# Computed mutation series on a minibinder for trans-aconitate 2-methyltransferase

The target is trans-aconitate 2-methyltransferase from *Bifidobacterium longum*.

Target sequence: MQTPMNYEEPIHRIIGGIVHSPAFADKLPQQREFYNLTPPEYWELLHAHASAFRMWKVTYMHTLPSHEAVMDWYRGTGMRPYLQALDDAGRKKFEAEVFAQVREEYPTQSDGSIIFPFPRFFFLATR

Starting binder, the first reference: GESISAADGRILVAIDQFGIPARSTRRFMELALELLEKGIPMPPEFAFPSGEQMEEVIEKLEEMLREYEAAQ

The two are predicted to dock like this:
């Protein structure tokens, strides 16, 4: 069983690896800006402000039609600040490298569909 | 998602865990917990922000708190 990856693992690992690579390290900011809070960080915020709370995570398994659909999602989220920092040639190269890893990360189902895990964090807090 | 009235002294929230900046998530939680502490109902449409909606929801919650404070 693969270790349950936190909500940022696939996109963080793929994009971070390319951002830090020799091809892009001199062109892109190296400080990562897109982390969701971790369970300890959520816990401390809830503990500081609520008398009681519960927290949990639900991972929704979406069906996407293709790896291109995964790329559309990545472009709108974790890739966006890096795409904005690159010129046209750099964007084309960056997208191609991300796409190559997206193809490896997400196996196709029998009809070509992609199972895309989408984690959401929930809390119920009492004043 | 469900809506929970802060008048009941509880809040239910869901946050996408994909591609949201940590600073935005923290700000949203601070605002949500401030509503809870003040007994202000969380509008159901703001309780489950998507990653794409997060910044807009933050702005609307900030406006809502300003209006609450102005009405005291």

Structures and binding outcomes alike are computed, by scoring modelled interfaces, and none is measured.

## 1. Leu33 to Pro

Leu33 lies in the binder's first helix, where it packs against Leu45, Leu46 and His49 of the target. This design replaces it with proline. It is a much poorer predicted binder than the reference, which stays unchanged. The model finds no reliable placement for the variant, so its contacts cannot be read. Proline is a poor fit within a helix, which probably disturbs the surface that carries this hydrophobic contact.

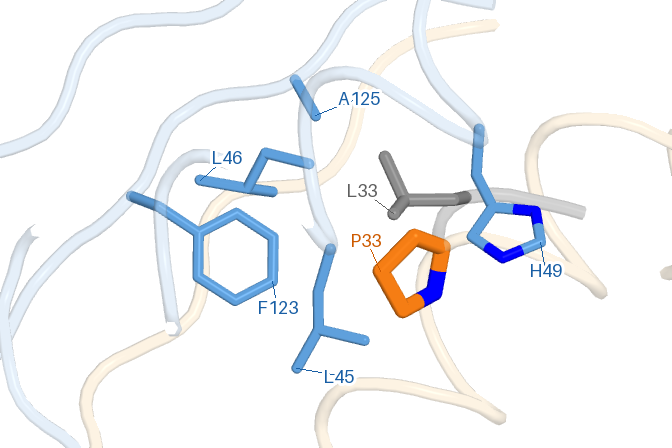
Close-up of binder Leu33 to Pro (old side chain gray, new orange) with target residues Leu45, Leu46, His49, Phe123 and Ala125 in blue. Each close-up shows one of several predicted models, with close polar atoms joined by dashes; the description keeps to bonds found in a majority of the models.

## 2. Leu12 to Met, Asp16 to Leu, Ala22 to Thr, Arg26 to Gln

Two mutations fall in the binder's first strand: Leu12 covers target Trp56 and Leu124, and Asp16 forms a salt bridge with target Arg120. The other two are in the first helix, where Ala22 meets target Tyr35 and Arg26 rests on target Leu45. The combination is predicted to bind more weakly, and the reference is kept. Met12 holds both of its partners and Thr22 hydrogen-bonds to the backbone of target Tyr35, while Gln26 shifts to target Leu37. Leu16 cannot pair with Arg120, a plausible cost, though the four changes are not separated.

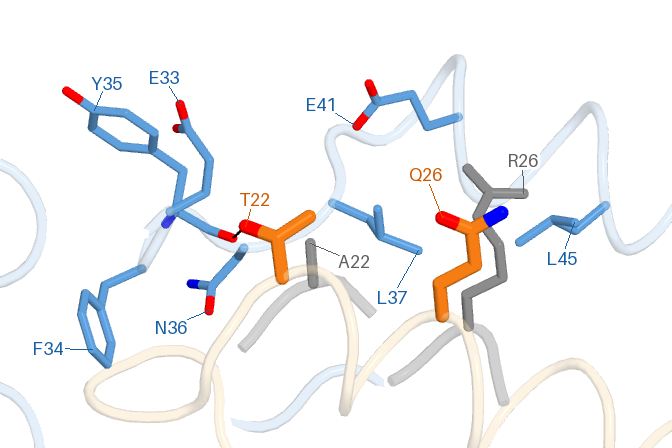
Close-up of binder Ala22 to Thr and Arg26 to Gln, with target residues Glu33, Phe34, Tyr35, Asn36, Leu37, Glu41 and Leu45.

## 3. Ile20 to Gln

Ile20 sits in the loop before the binder's first helix, making only slight contact with target Phe34, Tyr35 and Asn36. Here it becomes glutamine. The mutation is predicted to be neutral, and the reference does not change. Gln20 still grazes Phe34 and Asn36. With so little contact to begin with, a change in polarity probably has little to act on.

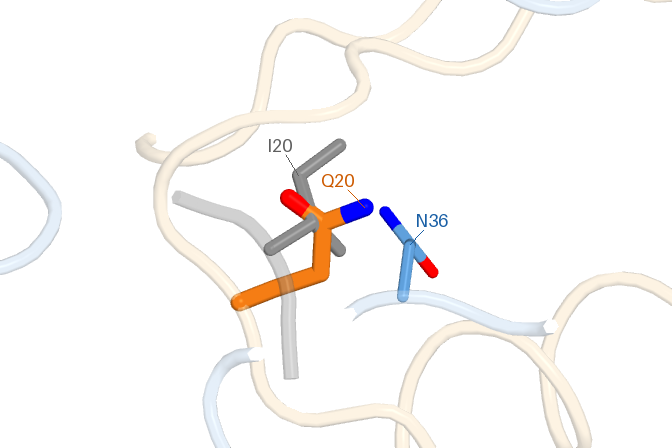
Close-up of binder Ile20 to Gln, with target residue Asn36.

## 4. Ile11 to Val, Leu12 to Ala, Ala22 to Glu, Glu37 to Ala

In the reference, binder Ile11 shares a backbone hydrogen bond with target Ala125, Leu12 covers Trp56 and Leu124, Ala22 meets Tyr35, and Glu37 hydrogen-bonds to His49. Changing all four gives a poorer predicted binder, so none is carried forward. Val11 keeps its backbone bond, but Ala12 no longer reaches Trp56 and Ala37 loses His49. Glu22 gains a salt bridge with target Arg32 yet lies close to Glu41, a like charge. The smaller, less hydrophobic contact at 12 may contribute, but the design does not isolate it.

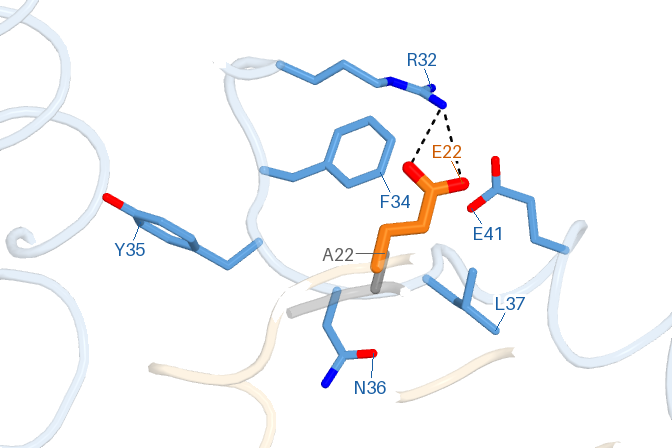
Close-up of binder Ala22 to Glu, with target residues Arg32, Phe34, Tyr35, Asn36, Leu37 and Glu41.

## 5. Gln17 to Glu, Phe18 to His, Arg23 to Ser, Phe48 to Arg

Gln17, in the loop after the binder's strand, hydrogen-bonds to target Tyr42 and, through its backbone, to Asn36 and Pro119. Its neighbor Phe18 lies among target Ile11, Tyr74, Phe116 and Phe118. Arg23 and Phe48 have only marginal contact, with target Glu33 and Arg120 respectively. Predicted binding is essentially unchanged by the four mutations, and the reference stands. Glu17 keeps its hydrogen bonds and adds a salt bridge with target Lys57, as its negative charge allows. His18 moves partly onto target Trp73, while Ser23 and Arg48 make no steady contact. Gains and losses may offset one another.

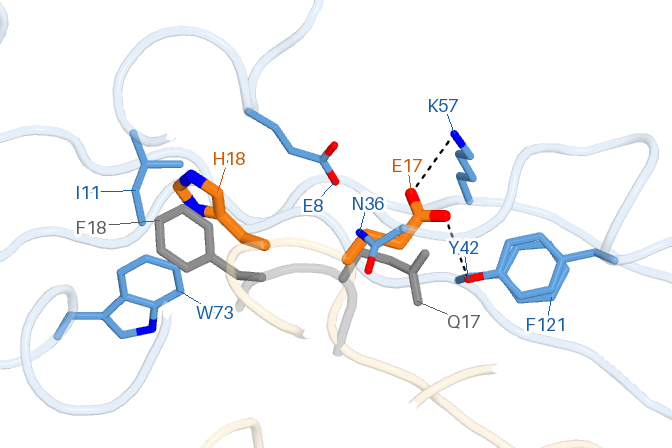
Close-up of binder Gln17 to Glu and Phe18 to His, with target residues Glu8, Ile11, Asn36, Tyr42, Lys57, Trp73 and Phe121.

## 6. Phe48 to Ile

Phe48, in a binder loop, has only a fringe contact with target Arg120. This design changes it, alone, to isoleucine. Predicted binding is improved, and Ile48 becomes part of the new reference. The residue itself still only brushes Arg120. Elsewhere, binder Ala14 now packs against Arg120 and Pro21 against target Tyr35. These small shifts do not clearly explain the gain.

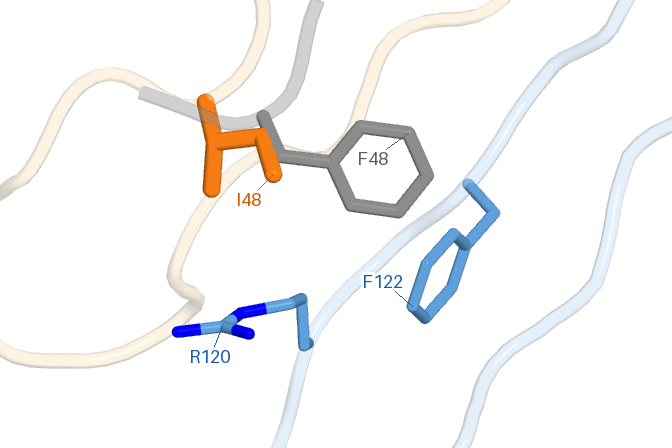
Close-up of binder Phe48 to Ile, with target residues Arg120 and Phe122.

## 7. Asp16 to Ser, Ile20 to Ala, Leu33 to Lys, Glu37 to Lys

This design removes the Asp16 charge that pairs with target Arg120, trims Ile20, whose backbone bonds to target Asn36, and puts lysine at two helix positions: Leu33, over target Leu45, Leu46 and His49, and Glu37, bonded to His49. The set is predicted to be strongly deleterious, and the reference is retained. No trustworthy pose emerges, so new contacts cannot be assigned. Placing a charge at 33, against a largely hydrophobic patch, is one likely problem among several.

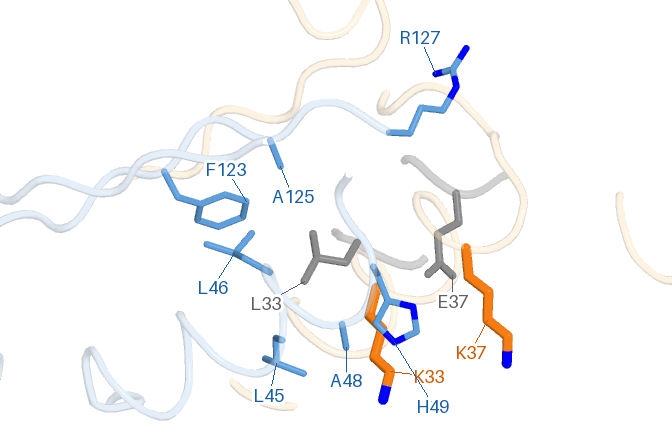
Close-up of binder Leu33 to Lys and Glu37 to Lys, with target residues Leu45, Leu46, Ala48, His49, Phe123, Ala125 and Arg127.

## 8. Leu12 to Val, Ile15 to Ser, Gln17 to Arg, Ile48 to Tyr

Binder Leu12 covers target Trp56 and Leu124; Ile15 shares a backbone hydrogen bond with Phe121; Gln17 bonds with Tyr42, Asn36 and Pro119; Ile48 skims Arg120. With all four replaced, the design is a far poorer predicted binder, and the reference remains. The model gives no dependable interface. Arg17 would bring positive charge to a site near target Lys57 and Arg120, a possible source of repulsion, but the mutations cannot be told apart.

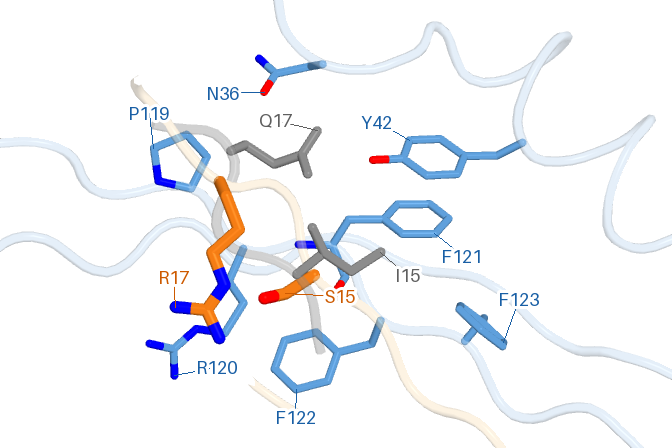
Close-up of binder Gln17 to Arg and Ile15 to Ser, the variant laid onto the earlier design's pose, with target residues Asn36, Tyr42, Pro119, Arg120, Phe121, Phe122 and Phe123.

## 9. Leu36 to Lys

Leu36, on the binder's first helix, packs over target Ala125, Thr126 and Arg127. Lysine takes its place in this single mutation. It is predicted to bind much more weakly, so leucine stays in the reference. Lys36 has only a faint contact with Arg127, and the backbone bonds from binder Gly9 to Arg127 and from Ile20 to Asn36 disappear. Loss of a hydrophobic side chain, with a positive charge now near an arginine, likely accounts for much of this.

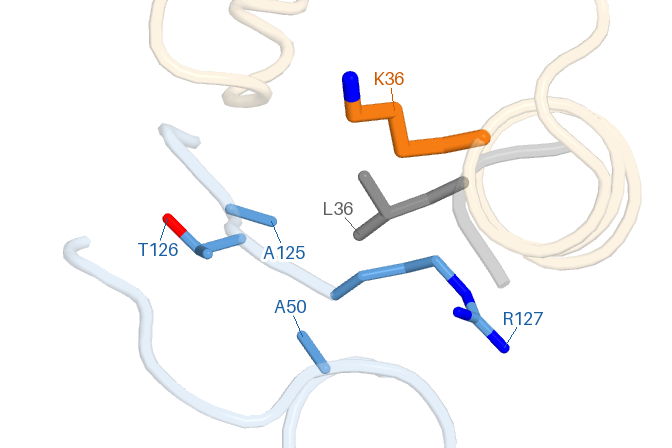
Close-up of binder Leu36 to Lys, with target residues Ala50, Ala125, Thr126 and Arg127.

## 10. Ala14 to Arg, Phe18 to Gly, Arg23 to Leu, Met29 to Gln

In the reference, binder Ala14 rests on target Arg120 and Phe122, and Phe18 is surrounded by Ile11, Trp73, Tyr74, Thr77, Phe116 and Phe118. Arg23 pairs with Glu33, while Met29 fills a space among Tyr42, Leu45, Leu46 and Phe123. Predicted binding is sharply reduced by the four changes, and the reference is kept. The modelled complex is too uncertain to read. Hydrophobic contact is probably lost at 18 and 29, but their separate effects are unknown.

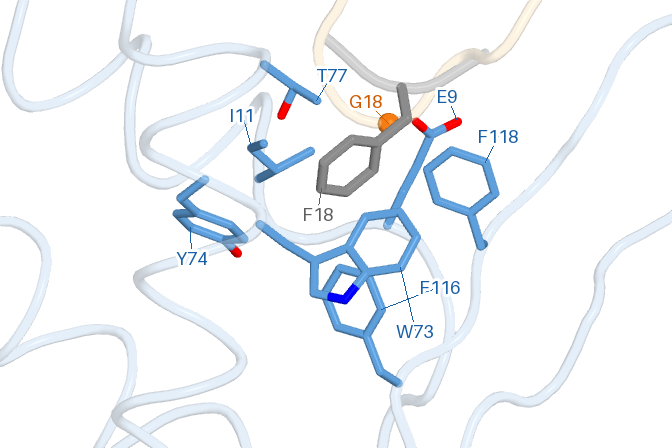
Close-up of binder Phe18 to Gly, with target residues Glu9, Ile11, Trp73, Tyr74, Thr77, Phe116 and Phe118.

## 11. Ala14 to Leu, Ile15 to Val, Arg26 to Lys, Glu37 to Val

These mutations touch two strand residues, Ala14 against target Arg120 and Phe122 and Ile15 with its backbone bond to Phe121, and two helix residues, Arg26 in a salt bridge with Glu41 and Glu37 hydrogen-bonded to His49. Together they are predicted to be severely deleterious; the reference stands. Leu14 and Val15 preserve the listed contacts of their predecessors. Lys26 keeps target Leu37 and Leu45 but not the salt bridge, and Val37 cannot replace the hydrogen bond. Those polar losses may matter, though they hardly explain so large a drop.

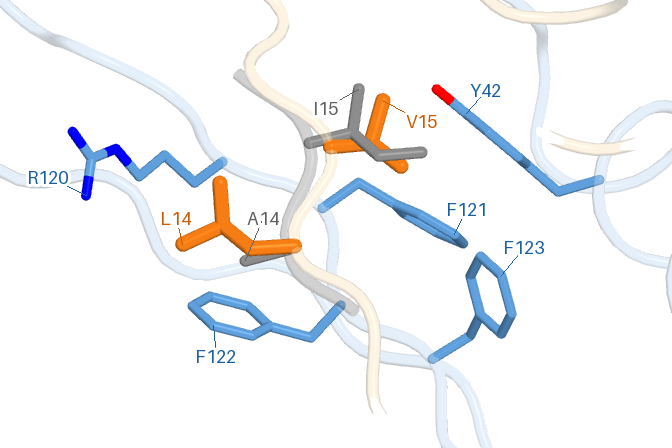
Close-up of binder Ile15 to Val and Ala14 to Leu, with target residues Tyr42, Arg120, Phe121, Phe122 and Phe123.

## 12. Ile15 to Gln

Ile15, in the binder's strand, has one listed contact, a backbone hydrogen bond with target Phe121. Glutamine replaces it here, alone. The result is a much poorer predicted binder, and isoleucine is retained. Yet Gln15 keeps that very bond, and the changes elsewhere are small, so the contacts do not explain the loss. Swapping a hydrophobic side chain for a polar one may instead upset packing within the binder.

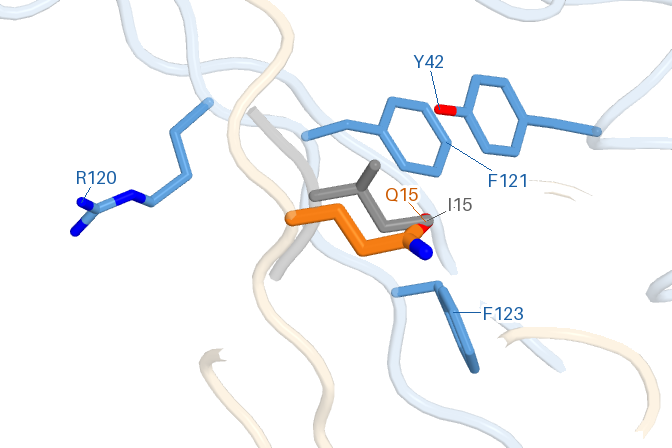
Close-up of binder Ile15 to Gln, with target residues Tyr42, Arg120, Phe121 and Phe123.

## 13. Ile15 to Tyr, Pro21 to Tyr, Thr25 to Met, Leu36 to Glu

Ile15 again supplies the backbone bond to target Phe121. Pro21 lies against target Tyr35, Thr25 against Leu37 and Tyr42, and Leu36 over Ala125, Thr126 and Arg127. This combination is predicted to bind far more weakly than the reference, which does not change. No credible arrangement is modelled. A charged residue in place of hydrophobic Leu36 is a likely contributor, but the larger side chains at 15, 21 and 25 could be as well.

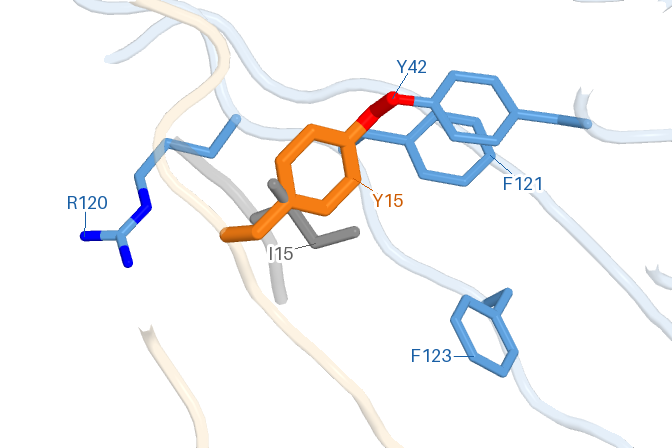
Close-up of binder Ile15 to Tyr, with target residues Tyr42, Arg120, Phe121 and Phe123.

## 14. Leu12 to Ala, Gln17 to Glu, Phe18 to Glu, Arg23 to Ser

Here binder Leu12 gives up its cover of target Trp56 and Leu124, Gln17 its neutral side chain near Tyr42, Phe18 its broad aromatic contact, and Arg23 its salt bridge with Glu33. Predicted binding is reduced, and the reference is unchanged. Glu17 does pair with target Lys57, and Glu18 hydrogen-bonds to His12 and Tyr74. Ala12, however, misses Trp56, and Ser23 has no steady partner. The new polar contacts apparently do not repay what is lost.

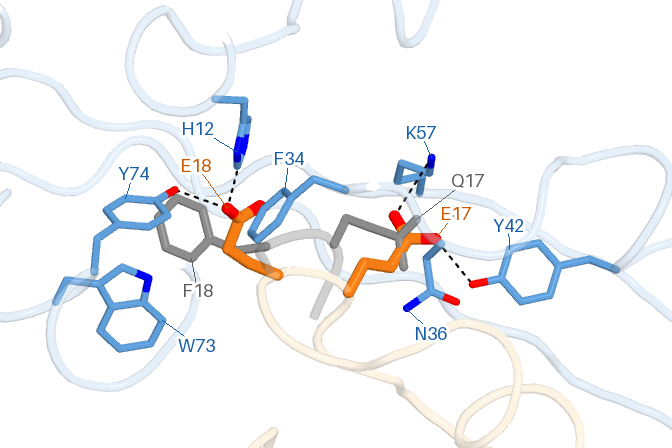
Close-up of binder Gln17 to Glu and Phe18 to Glu, with target residues His12, Phe34, Asn36, Tyr42, Lys57, Trp73 and Tyr74.

## 15. Leu12 to Ser

This design tests position 12 by itself, exchanging the leucine that packs on target Trp56 and Leu124 for serine. The mutation is predicted to be deleterious, and Leu12 remains in the reference. Ser12 makes only light contact with target Phe123 and Leu124 and none with Trp56. A small polar side chain probably cannot replace the hydrophobic cover.

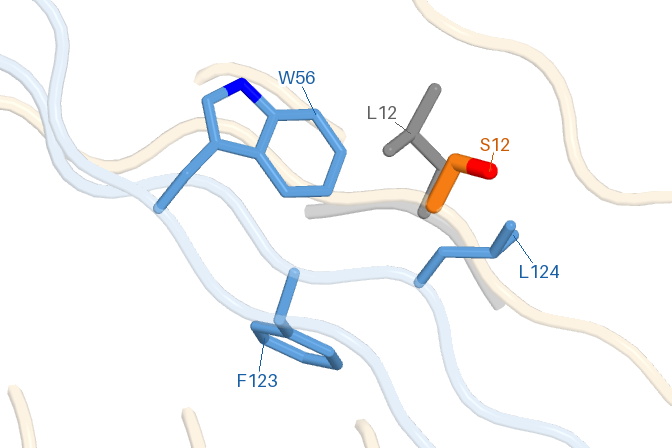
Close-up of binder Leu12 to Ser, with target residues Trp56, Phe123 and Leu124.

## 16. Ile11 to Leu, Gln17 to Glu, Phe18 to Pro, Ile48 to Arg

Binder Ile11 packs on target Ala125 and shares a backbone bond with it. Gln17 bonds with Tyr42, Asn36 and Pro119, Phe18 spreads over several target residues from Ile11 to Phe118, and Ile48 barely meets Arg120. With all four changed, the design is a better predicted binder, and every mutation enters the reference. Leu11 reaches target Phe123, Glu17 gains a salt bridge with Lys57, and Pro18 forms a backbone hydrogen bond to Trp73 while resting on Phe118 and Pro119. Arg48 has no steady contact. The added charge pair may help, but the gain belongs to the set.

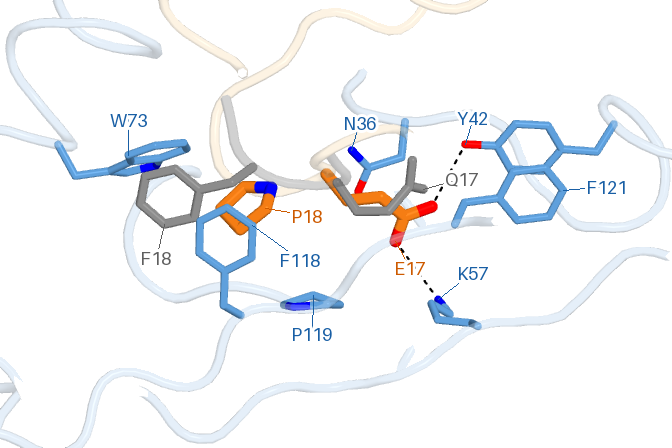
Close-up of binder Gln17 to Glu and Phe18 to Pro, with target residues Asn36, Tyr42, Lys57, Trp73, Phe118, Pro119 and Phe121.

## 17. Arg10 to Val

Arg10, near the start of the binder's strand, packs along target Leu124. Valine replaces it in this single mutation. The design is predicted to bind more weakly, and Arg10 is kept. Val10 only lightly meets Leu124 and Ala125, and contacts made by binder Glu17, Ile20 and Leu33 also thin out. The shorter side chain probably covers less of the target.

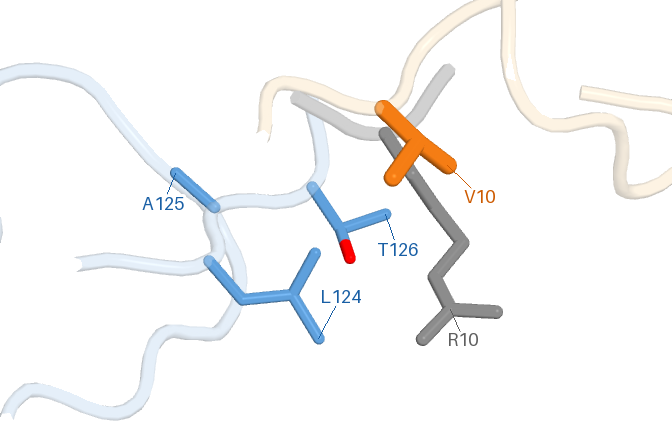
Close-up of binder Arg10 to Val, with target residues Leu124, Ala125 and Thr126.

## Final design and what the target favors

The best predicted binder is design 16. It differs from the start by Ile11 to Leu, Gln17 to Glu, Phe18 to Pro and Phe48 to Arg, and its predicted improvement over the start is large.

Final binder sequence: GESISAADGRLLVAIDEPGIPARSTRRFMELALELLEKGIPMPPEFARPSGEQMEEVIEKLEEMLREYEAAQ

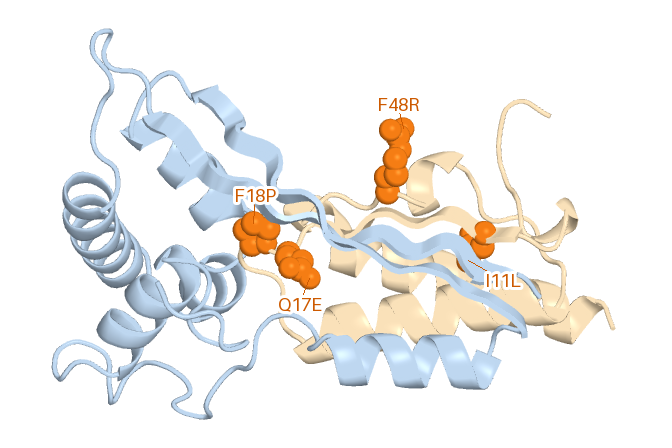
The whole final complex, target pale blue and binder pale orange, with the side chains that differ from the start as orange spheres.

The predictions favor a binder strand that bonds along the target's 119 to 127 segment, beside a helix with a hydrophobic face. On the strand, position 12 wants leucine over target Trp56 and Leu124: serine alone is harmful, and alanine appears only in poorer sets. Position 10 favors arginine over valine. Position 15 favors isoleucine, since glutamine alone is very costly, although the contacts do not show why.

On the helix, Leu33 and Leu36 serve the patches around target Leu45 and Ala125. Proline at 33 and lysine at 36 are each strongly unfavorable alone, so helix breakers and charges are best avoided there. Met29 appears to play a similar hydrophobic role, but it is tested only in company.

Charge seems useful where it finds an opposite partner: Asp16 with target Arg120, Glu17 with Lys57, Arg23 with Glu33 and Arg26 with Glu41. None of these pairs is tested alone, and Glu17 appears in neutral, poorer and better sets. Glu37, hydrogen-bonded to target His49, is likewise replaced only in losing combinations.

Position 18 accepts proline in the best design, while glycine and glutamate occur in poorer ones. Positions 20 and 48 look more permissive: glutamine at 20 is neutral, and isoleucine at 48 improves on phenylalanine, with arginine also present in the best design.